# Reading a Binder Interface on the GldM C-Terminal Domain

The target is the C-terminal domain of GldM, a gliding motility protein from Bacteroidota. GldM belongs to the machinery that lets these bacteria glide over surfaces.

Target sequence: MDETAGNRLETVISNNLSNHDFYIRRSDIRVRQENVTMNLNASIKFRRPDSLMISVRSGIGVEAGKGFLTGDTVIVNDRFNRKLMVGDPEEIRSKYGIDPALIYVILGDLIVGKDDYRSLLNCQKGEFRRQYDVGGRTVEYTVDCQRKKVRKVYLEGDVRTGNITILLSGIVKDGNITYPEKIAINDDLKELDIEIQIKRIESPWSGSVGTVGGQGYRVVKIR

The binder is an 89-residue helical miniprotein.

Starting design: SRRRRRRRFRKLLKKLEKIVRKLLKDGSLKPEQKAAFYKLVADFLAKEDIDLDSPLVSAFLQFEVAIDTGKEKPIKKALKALKKAAKEL

The starting design sets helix 2, helix 3 and the loop between them against the target. The site combines a greasy patch (the target's Met38, Ile60, Val62, Ala64 and Phe80), two positive residues (Arg79 and Arg82) and a glycine-rich loop ending near Tyr217. The binder's Leu61 sits in the greasy patch, its Asp53 pairs with Arg79, and its Glu64 hydrogen-bonds to the target's Ser58 and the backbone of Gly59 and Ile60. Helix 1 lies away from the target.

Everything here, structures and outcomes alike, is computed by a model that judges predicted interfaces; nothing has been measured.

## The loop and the face of helix 3

What happens if Ser54 to Trp puts a large aromatic ring in the binder's loop? Ser54 only grazes the target's Arg82. The substitution is predicted to impair binding, so the best design so far is still the starting one. Trp54 does no more than graze Arg82 either, while neighboring Asp53 trades its hydrogen bond to Tyr217 for one to the backbone of Gly214. The added bulk probably finds no surface to cover.

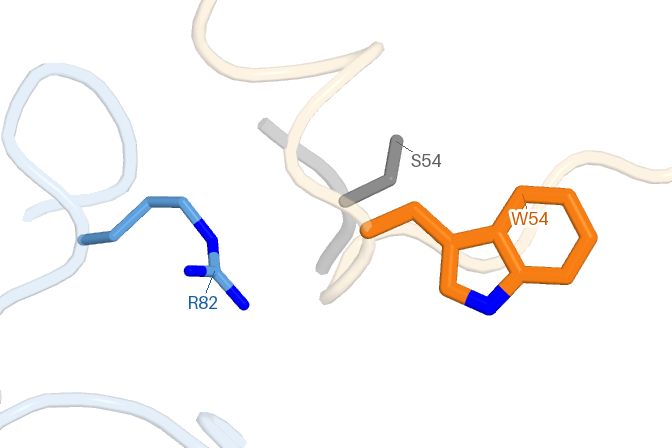
Ser54 to Trp beside the target's Arg82, with the old side chain in gray, the new one in orange and the target in blue. Only one of the repeated predictions is pictured each time, with dashes for its possible hydrogen bonds; the text counts only contacts that most of the models share.

Does the greasy patch accept a different shape, through Leu61 to Ile on helix 3? Leu61 packs against the target's Ile60, Val62, Ala64, Arg79 and Phe80. Predicted binding is weaker, and Leu61 stays. Ile61 keeps most of these neighbors but loses Ile60, and Asp53 loses its hydrogen bond to Tyr217. Isoleucine is just as greasy, so shape is the likelier problem.

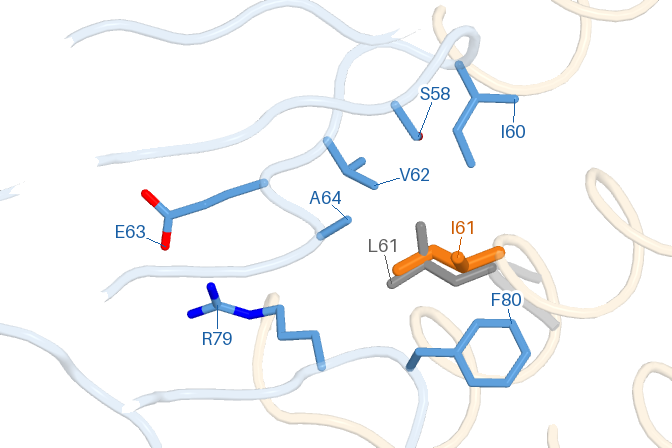
Leu61 to Ile among the target's Ser58, Ile60, Val62, Glu63, Ala64, Arg79 and Phe80.

Next door, can Gln62 to Asn shorten a side chain while keeping its amide? Gln62 hydrogen-bonds to the backbone of the target's Phe80. This substitution is predicted to improve binding, and it is carried forward. Asn62 makes the same hydrogen bond, while Asp53 gives up its bond to Tyr217 and packs against Gln215. These contacts don't clearly explain the gain, though the shorter amide evidently still reaches.

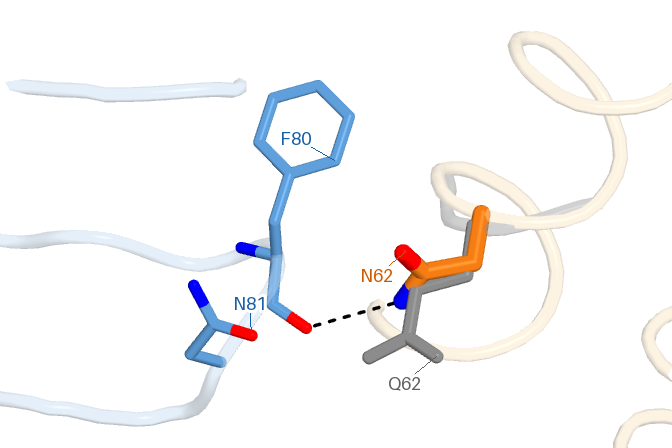
Gln62 to Asn near the target's Phe80 and Asn81.

Could position 61 hold a charge instead, with Leu61 to Arg? The leucine still fills the greasy patch in the best design so far. The substitution is predicted to be strongly deleterious, and it is dropped. The model no longer settles on a clear placement for the binder, so there are no new contacts to read. A long, positive side chain is likely a poor match for a greasy pocket that also has Arg79 at its edge.

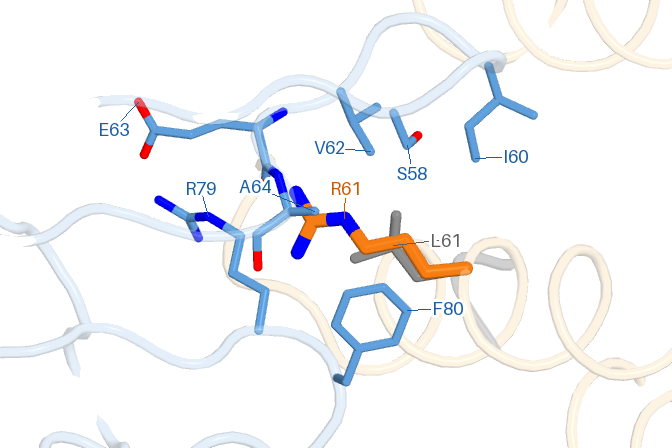
Leu61 to Arg, laid onto the earlier design's pose, among the target's Ser58, Ile60, Val62, Glu63, Ala64, Arg79 and Phe80.

## Helix 2 and the loop that follows

What if the loop's acid becomes aromatic, Asp53 to Phe, together with Ala42 to Pro on helix 2? Asp53 forms a salt bridge with the target's Arg79, hydrogen-bonds to the backbone of Gln215 and packs along the loop from Gly214 to Tyr217; Ala42 just brushes Ile60. Predicted binding is far weaker, and neither substitution is kept. Phe53 packs on Arg79, Gly213, Gly214 and Tyr217, and Pro42 now packs on Ile60. More packing does not rescue the pair. Losing the negative charge beside Arg79 is one plausible cause, but proline can also disturb a helix, and the two effects can't be separated here.

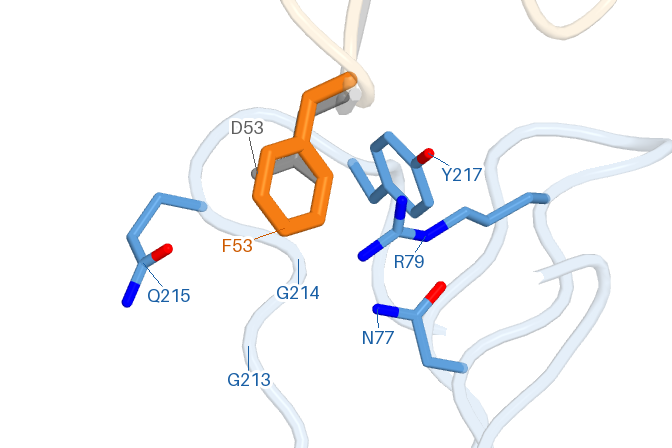
Asp53 to Phe near the target's Asn77, Arg79, Gly213, Gly214, Gln215 and Tyr217.

Do bigger greasy groups help on both sides of the loop, with Tyr38 to Trp and Leu52 to Met? Tyr38 packs on the target's Gly59 and Ile60, while Leu52 reaches Arg79 through a backbone hydrogen bond. The pair is predicted to be harmful, and the best design so far stands. Trp38 keeps Ile60 but loses Gly59. Met52 gains packing on Val62 and keeps the backbone bond. The larger ring may fit less well beside Gly59, though the pair doesn't show which substitution matters more.

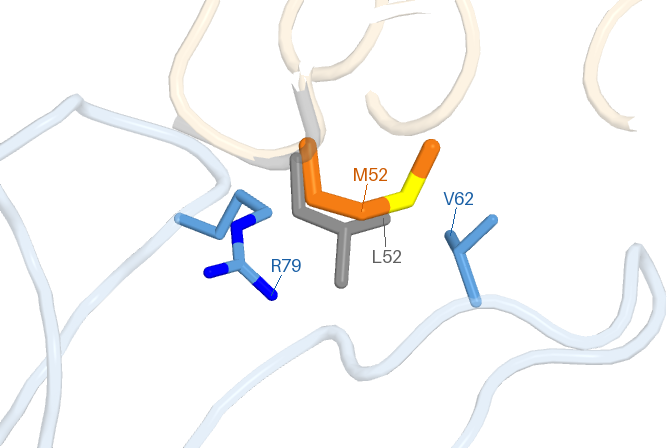
Leu52 to Met near the target's Val62 and Arg79.

And if helix 2 goes the other way, with Tyr38 to Gln and Ala42 to Gly? Here the tyrosine again covers Gly59 and Ile60, and Ala42 grazes Ile60. Predicted binding is stronger, and both substitutions are carried forward. Gln38 packs on the same two residues, and Gly42 still brushes Ile60. The contacts hardly change, so they don't account for the gain; a slimmer, more polar side chain may simply suit this exposed edge.

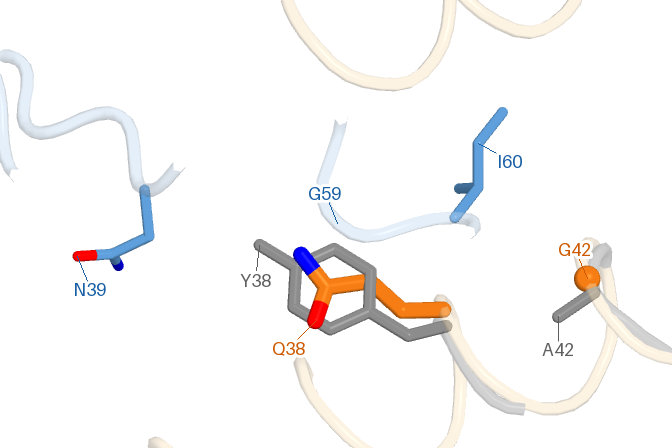
Tyr38 to Gln and Ala42 to Gly near the target's Asn39, Gly59 and Ile60.

How much does Val41 matter on the same helix? One candidate combines Val41 to Ala with Leu13 to Ala on helix 1. Val41 packs on the target's Ile60, whereas Leu13 has no steady contact with the target. The pair is predicted to be neutral, so the best design so far is unchanged. Ala41 still packs on Ile60, and the binder's Phe37 now does too, which may make up for the lost bulk.

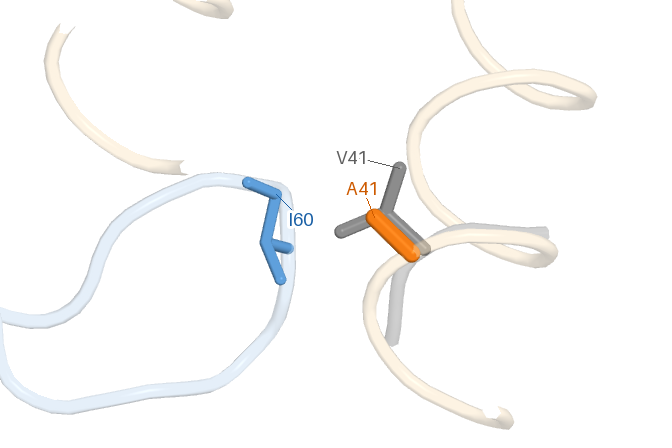
Val41 to Ala, from the candidate with Leu13 to Ala, near the target's Ile60.

Does Val41 to Ala behave the same with a different partner, Ser28 to Lys, in a loop with no steady target contact? Again the valine starts out packed on Ile60. Predicted binding is about the same, and neither substitution is kept. Ala41 holds Ile60 with Phe37 joining in, as before, so the trimmed side chain again looks tolerable.

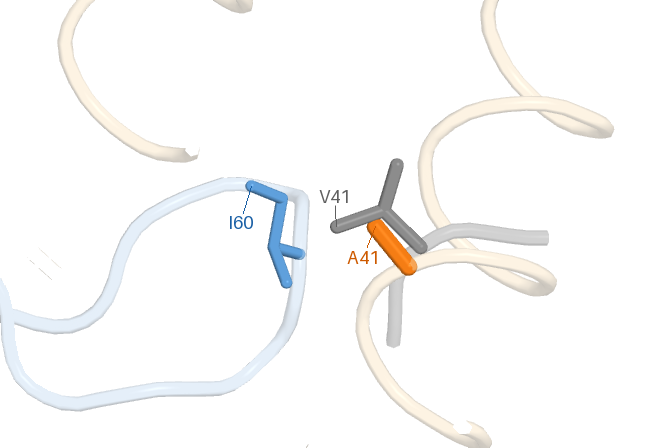
Val41 to Ala, from the candidate with Ser28 to Lys, near the target's Ile60.

## The start of helix 3 and the loop before it

What does the small polar group at the binder's Ser58 contribute? The next candidate has Ser58 to Gly and Phe60 to His. Ser58 hydrogen-bonds to the backbone of the target's Arg79 and packs on Arg82; Phe60 only skims Ile60. Together they are predicted to impair binding, and both are left out. Gly58 merely grazes Arg79 and Phe80, while His60 touches Ile60 as lightly as Phe60 did. The missing hydrogen bond is a likely contributor, though the pair leaves some doubt.

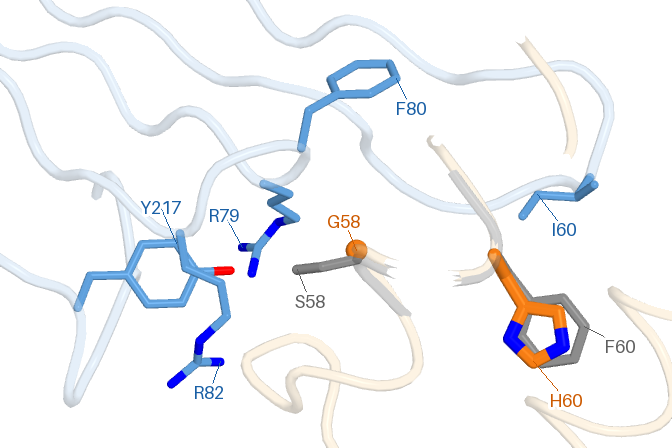
Ser58 to Gly and Phe60 to His near the target's Ile60, Arg79, Phe80, Arg82 and Tyr217.

Can this corner become more polar, with Leu52 to Glu, Pro55 to Gln and, farther along helix 3, Asp68 to Ala? Leu52 packs on the target's Val62 and makes a backbone hydrogen bond to Arg79, Pro55 packs on Arg82, and Asp68 grazes Val36, Thr37 and Met38. The trio is predicted to be beneficial, and all three are carried forward. Glu52 adds a salt bridge with Arg79 but sits near the like-charged Glu63. Gln55 still packs on Arg82, and Ala68 still grazes the strand. The new charge pairing may help, but no single substitution can be credited.

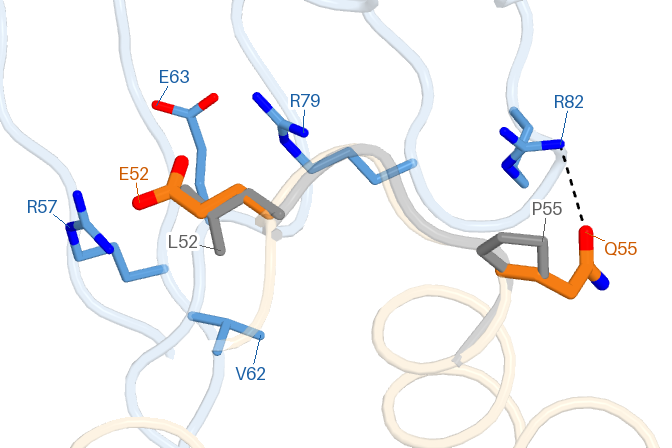
Leu52 to Glu and Pro55 to Gln near the target's Arg57, Val62, Glu63, Arg79 and Arg82.

What if the charge at 52 is reversed, Glu52 to Lys, while Leu61 shrinks to Ala? Glu52 has its salt bridge with Arg79 and the uneasy closeness to Glu63; Leu61 packs on Val62, Ala64, Arg79 and Phe80. Predicted binding drops sharply, and both are rejected. Lys52 keeps its backbone hydrogen bond and packs on Arg79, but Ala61 retains only Phe80. The emptied greasy patch is a probable cause, with the lysine's share unknown.

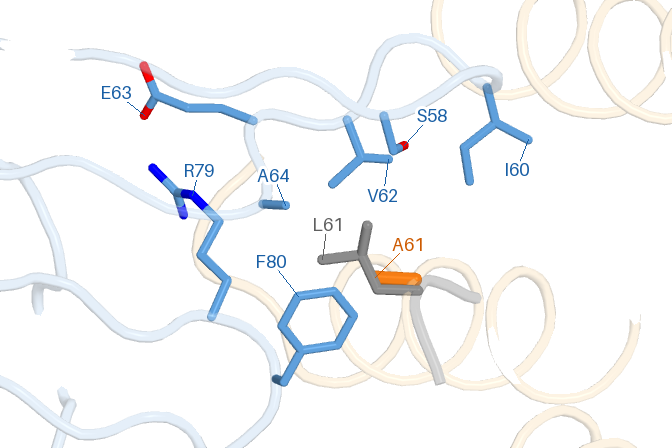
Leu61 to Ala among the target's Ser58, Ile60, Val62, Glu63, Ala64, Arg79 and Phe80.

Does position 52 need a charge at all? Glu52 to Pro, on its own, removes both the attraction to Arg79 and the repulsion from Glu63. The substitution is predicted to be harmless but no better, so Glu52 stays. Pro52 keeps the backbone hydrogen bond and packs on Arg79. The glutamate's good and bad charge contacts may roughly cancel.

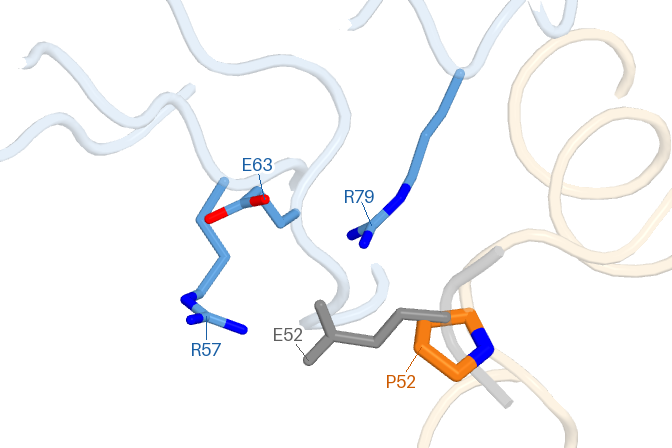
Glu52 to Pro near the target's Arg57, Glu63 and Arg79.

## Along helix 3, from end to end

Would a greasy residue serve better next to Met38 and Ile60, with Glu64 to Ile? Glu64 packs on both, and it also hydrogen-bonds to the target's Ser58 and to the backbone of Gly59 and Ile60. The substitution is predicted to be severely harmful, and Glu64 is kept. The model finds no dependable placement for this candidate. Isoleucine cannot make those side-chain hydrogen bonds, which is the likeliest reason.

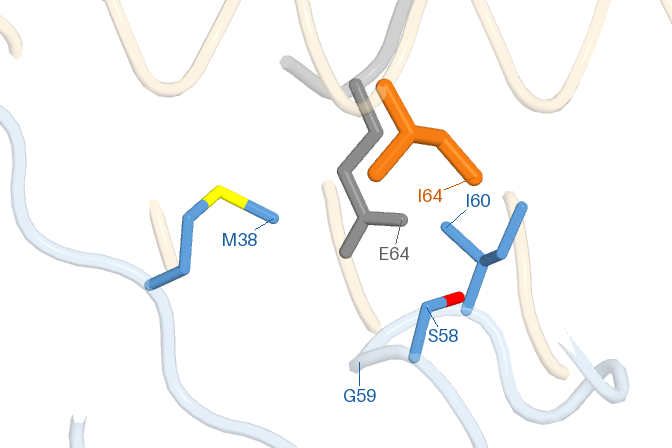
Glu64 to Ile, laid onto the earlier design's pose, near the target's Met38, Ser58, Gly59 and Ile60.

Can the start of helix 3 take larger groups, with Ser58 to Tyr and Gln55 to Arg, alongside Leu45 to Asn on helix 2? Ser58 hydrogen-bonds to the backbone of Arg79 and Phe80 and packs on Arg82, Gln55 packs on Arg82, and Leu45 skims Ile60 and Val62. Binding is predicted to be much weaker, and none of the three is kept. Tyr58 only grazes Arg79, Arg55 loses steady contact, and Asn45 brushes Val62 alone. Asp53 also loses its links to Arg82 and Gly214. Tyrosine's bulk may be pushing the loop away, and Arg55 faces a like charge in Arg82, but the shares can't be divided.

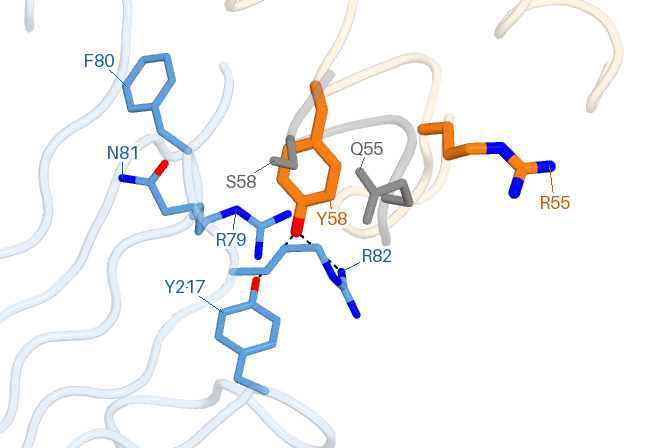
Ser58 to Tyr and Gln55 to Arg near the target's Arg79, Phe80, Asn81, Arg82 and Tyr217.

Finally, what about Gln38 to Val, Leu61 to Ile and Val65 to Lys at once? Gln38 packs on Gly59 and Ile60, Leu61 fills the greasy patch, and Val65 packs on Met38 and Phe80. The trio is predicted to be highly deleterious, and all three are discarded. The binder's placement becomes uncertain, so no contacts can be compared. A charged lysine facing Met38 and Phe80 is a plausible contributor, but not an isolated one.

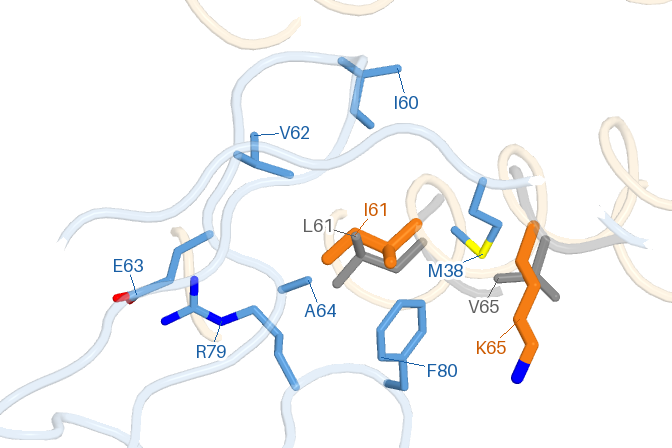
Leu61 to Ile and Val65 to Lys near the target's Met38, Ile60, Val62, Glu63, Ala64, Arg79 and Phe80.

## What this target wants from a binder

The overall best is the candidate that brought in Glu52, Gln55 and Ala68, on top of Asn62, Gln38 and Gly42. Its predicted binding is much stronger than the starting design's.

Final design: SRRRRRRRFRKLLKKLEKIVRKLLKDGSLKPEQKAAFQKLVGDFLAKEDIDEDSQLVSAFLNFEVAIATGKEKPIKKALKALKKAAKEL

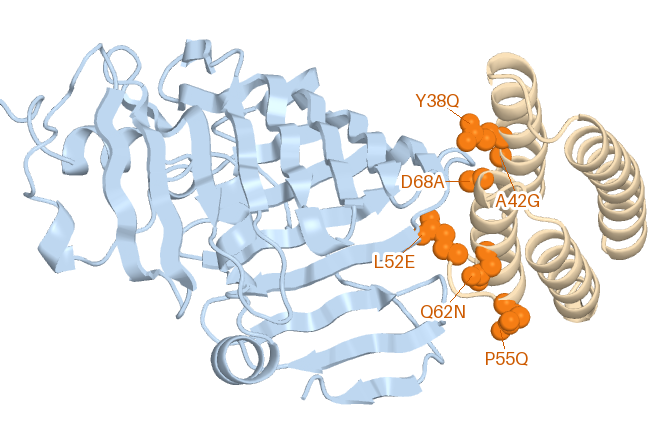
The whole final complex, with the target in pale blue, the binder in pale orange and the side chains that differ from the start as orange spheres.

The predictions favor a greasy center framed by precise polar contacts. Position 61 wants leucine: isoleucine alone weakens predicted binding, arginine alone does so severely, and alanine fares badly in company. Position 64 wants glutamate, whose side chain can hydrogen-bond to the target's Ser58 and nearby backbone. At 62, a short amide that reaches Phe80's backbone is favored.

Other lessons are less certain. Asp53 suits the positive Arg79, and a small serine at 58 suits the tight space by Arg79 and Phe80, but both were tested only alongside other changes. The same caution applies to Val65, which faces Met38 and Phe80, and to Gln38, which appears to do better than larger or greasier choices.

Some positions are forgiving. Valine or alanine works at 41, and glutamate or proline at 52. What the predictions advise against is charge in the greasy patch, a greasy replacement for Glu64, and bulk at position 54, where it gains no real contact.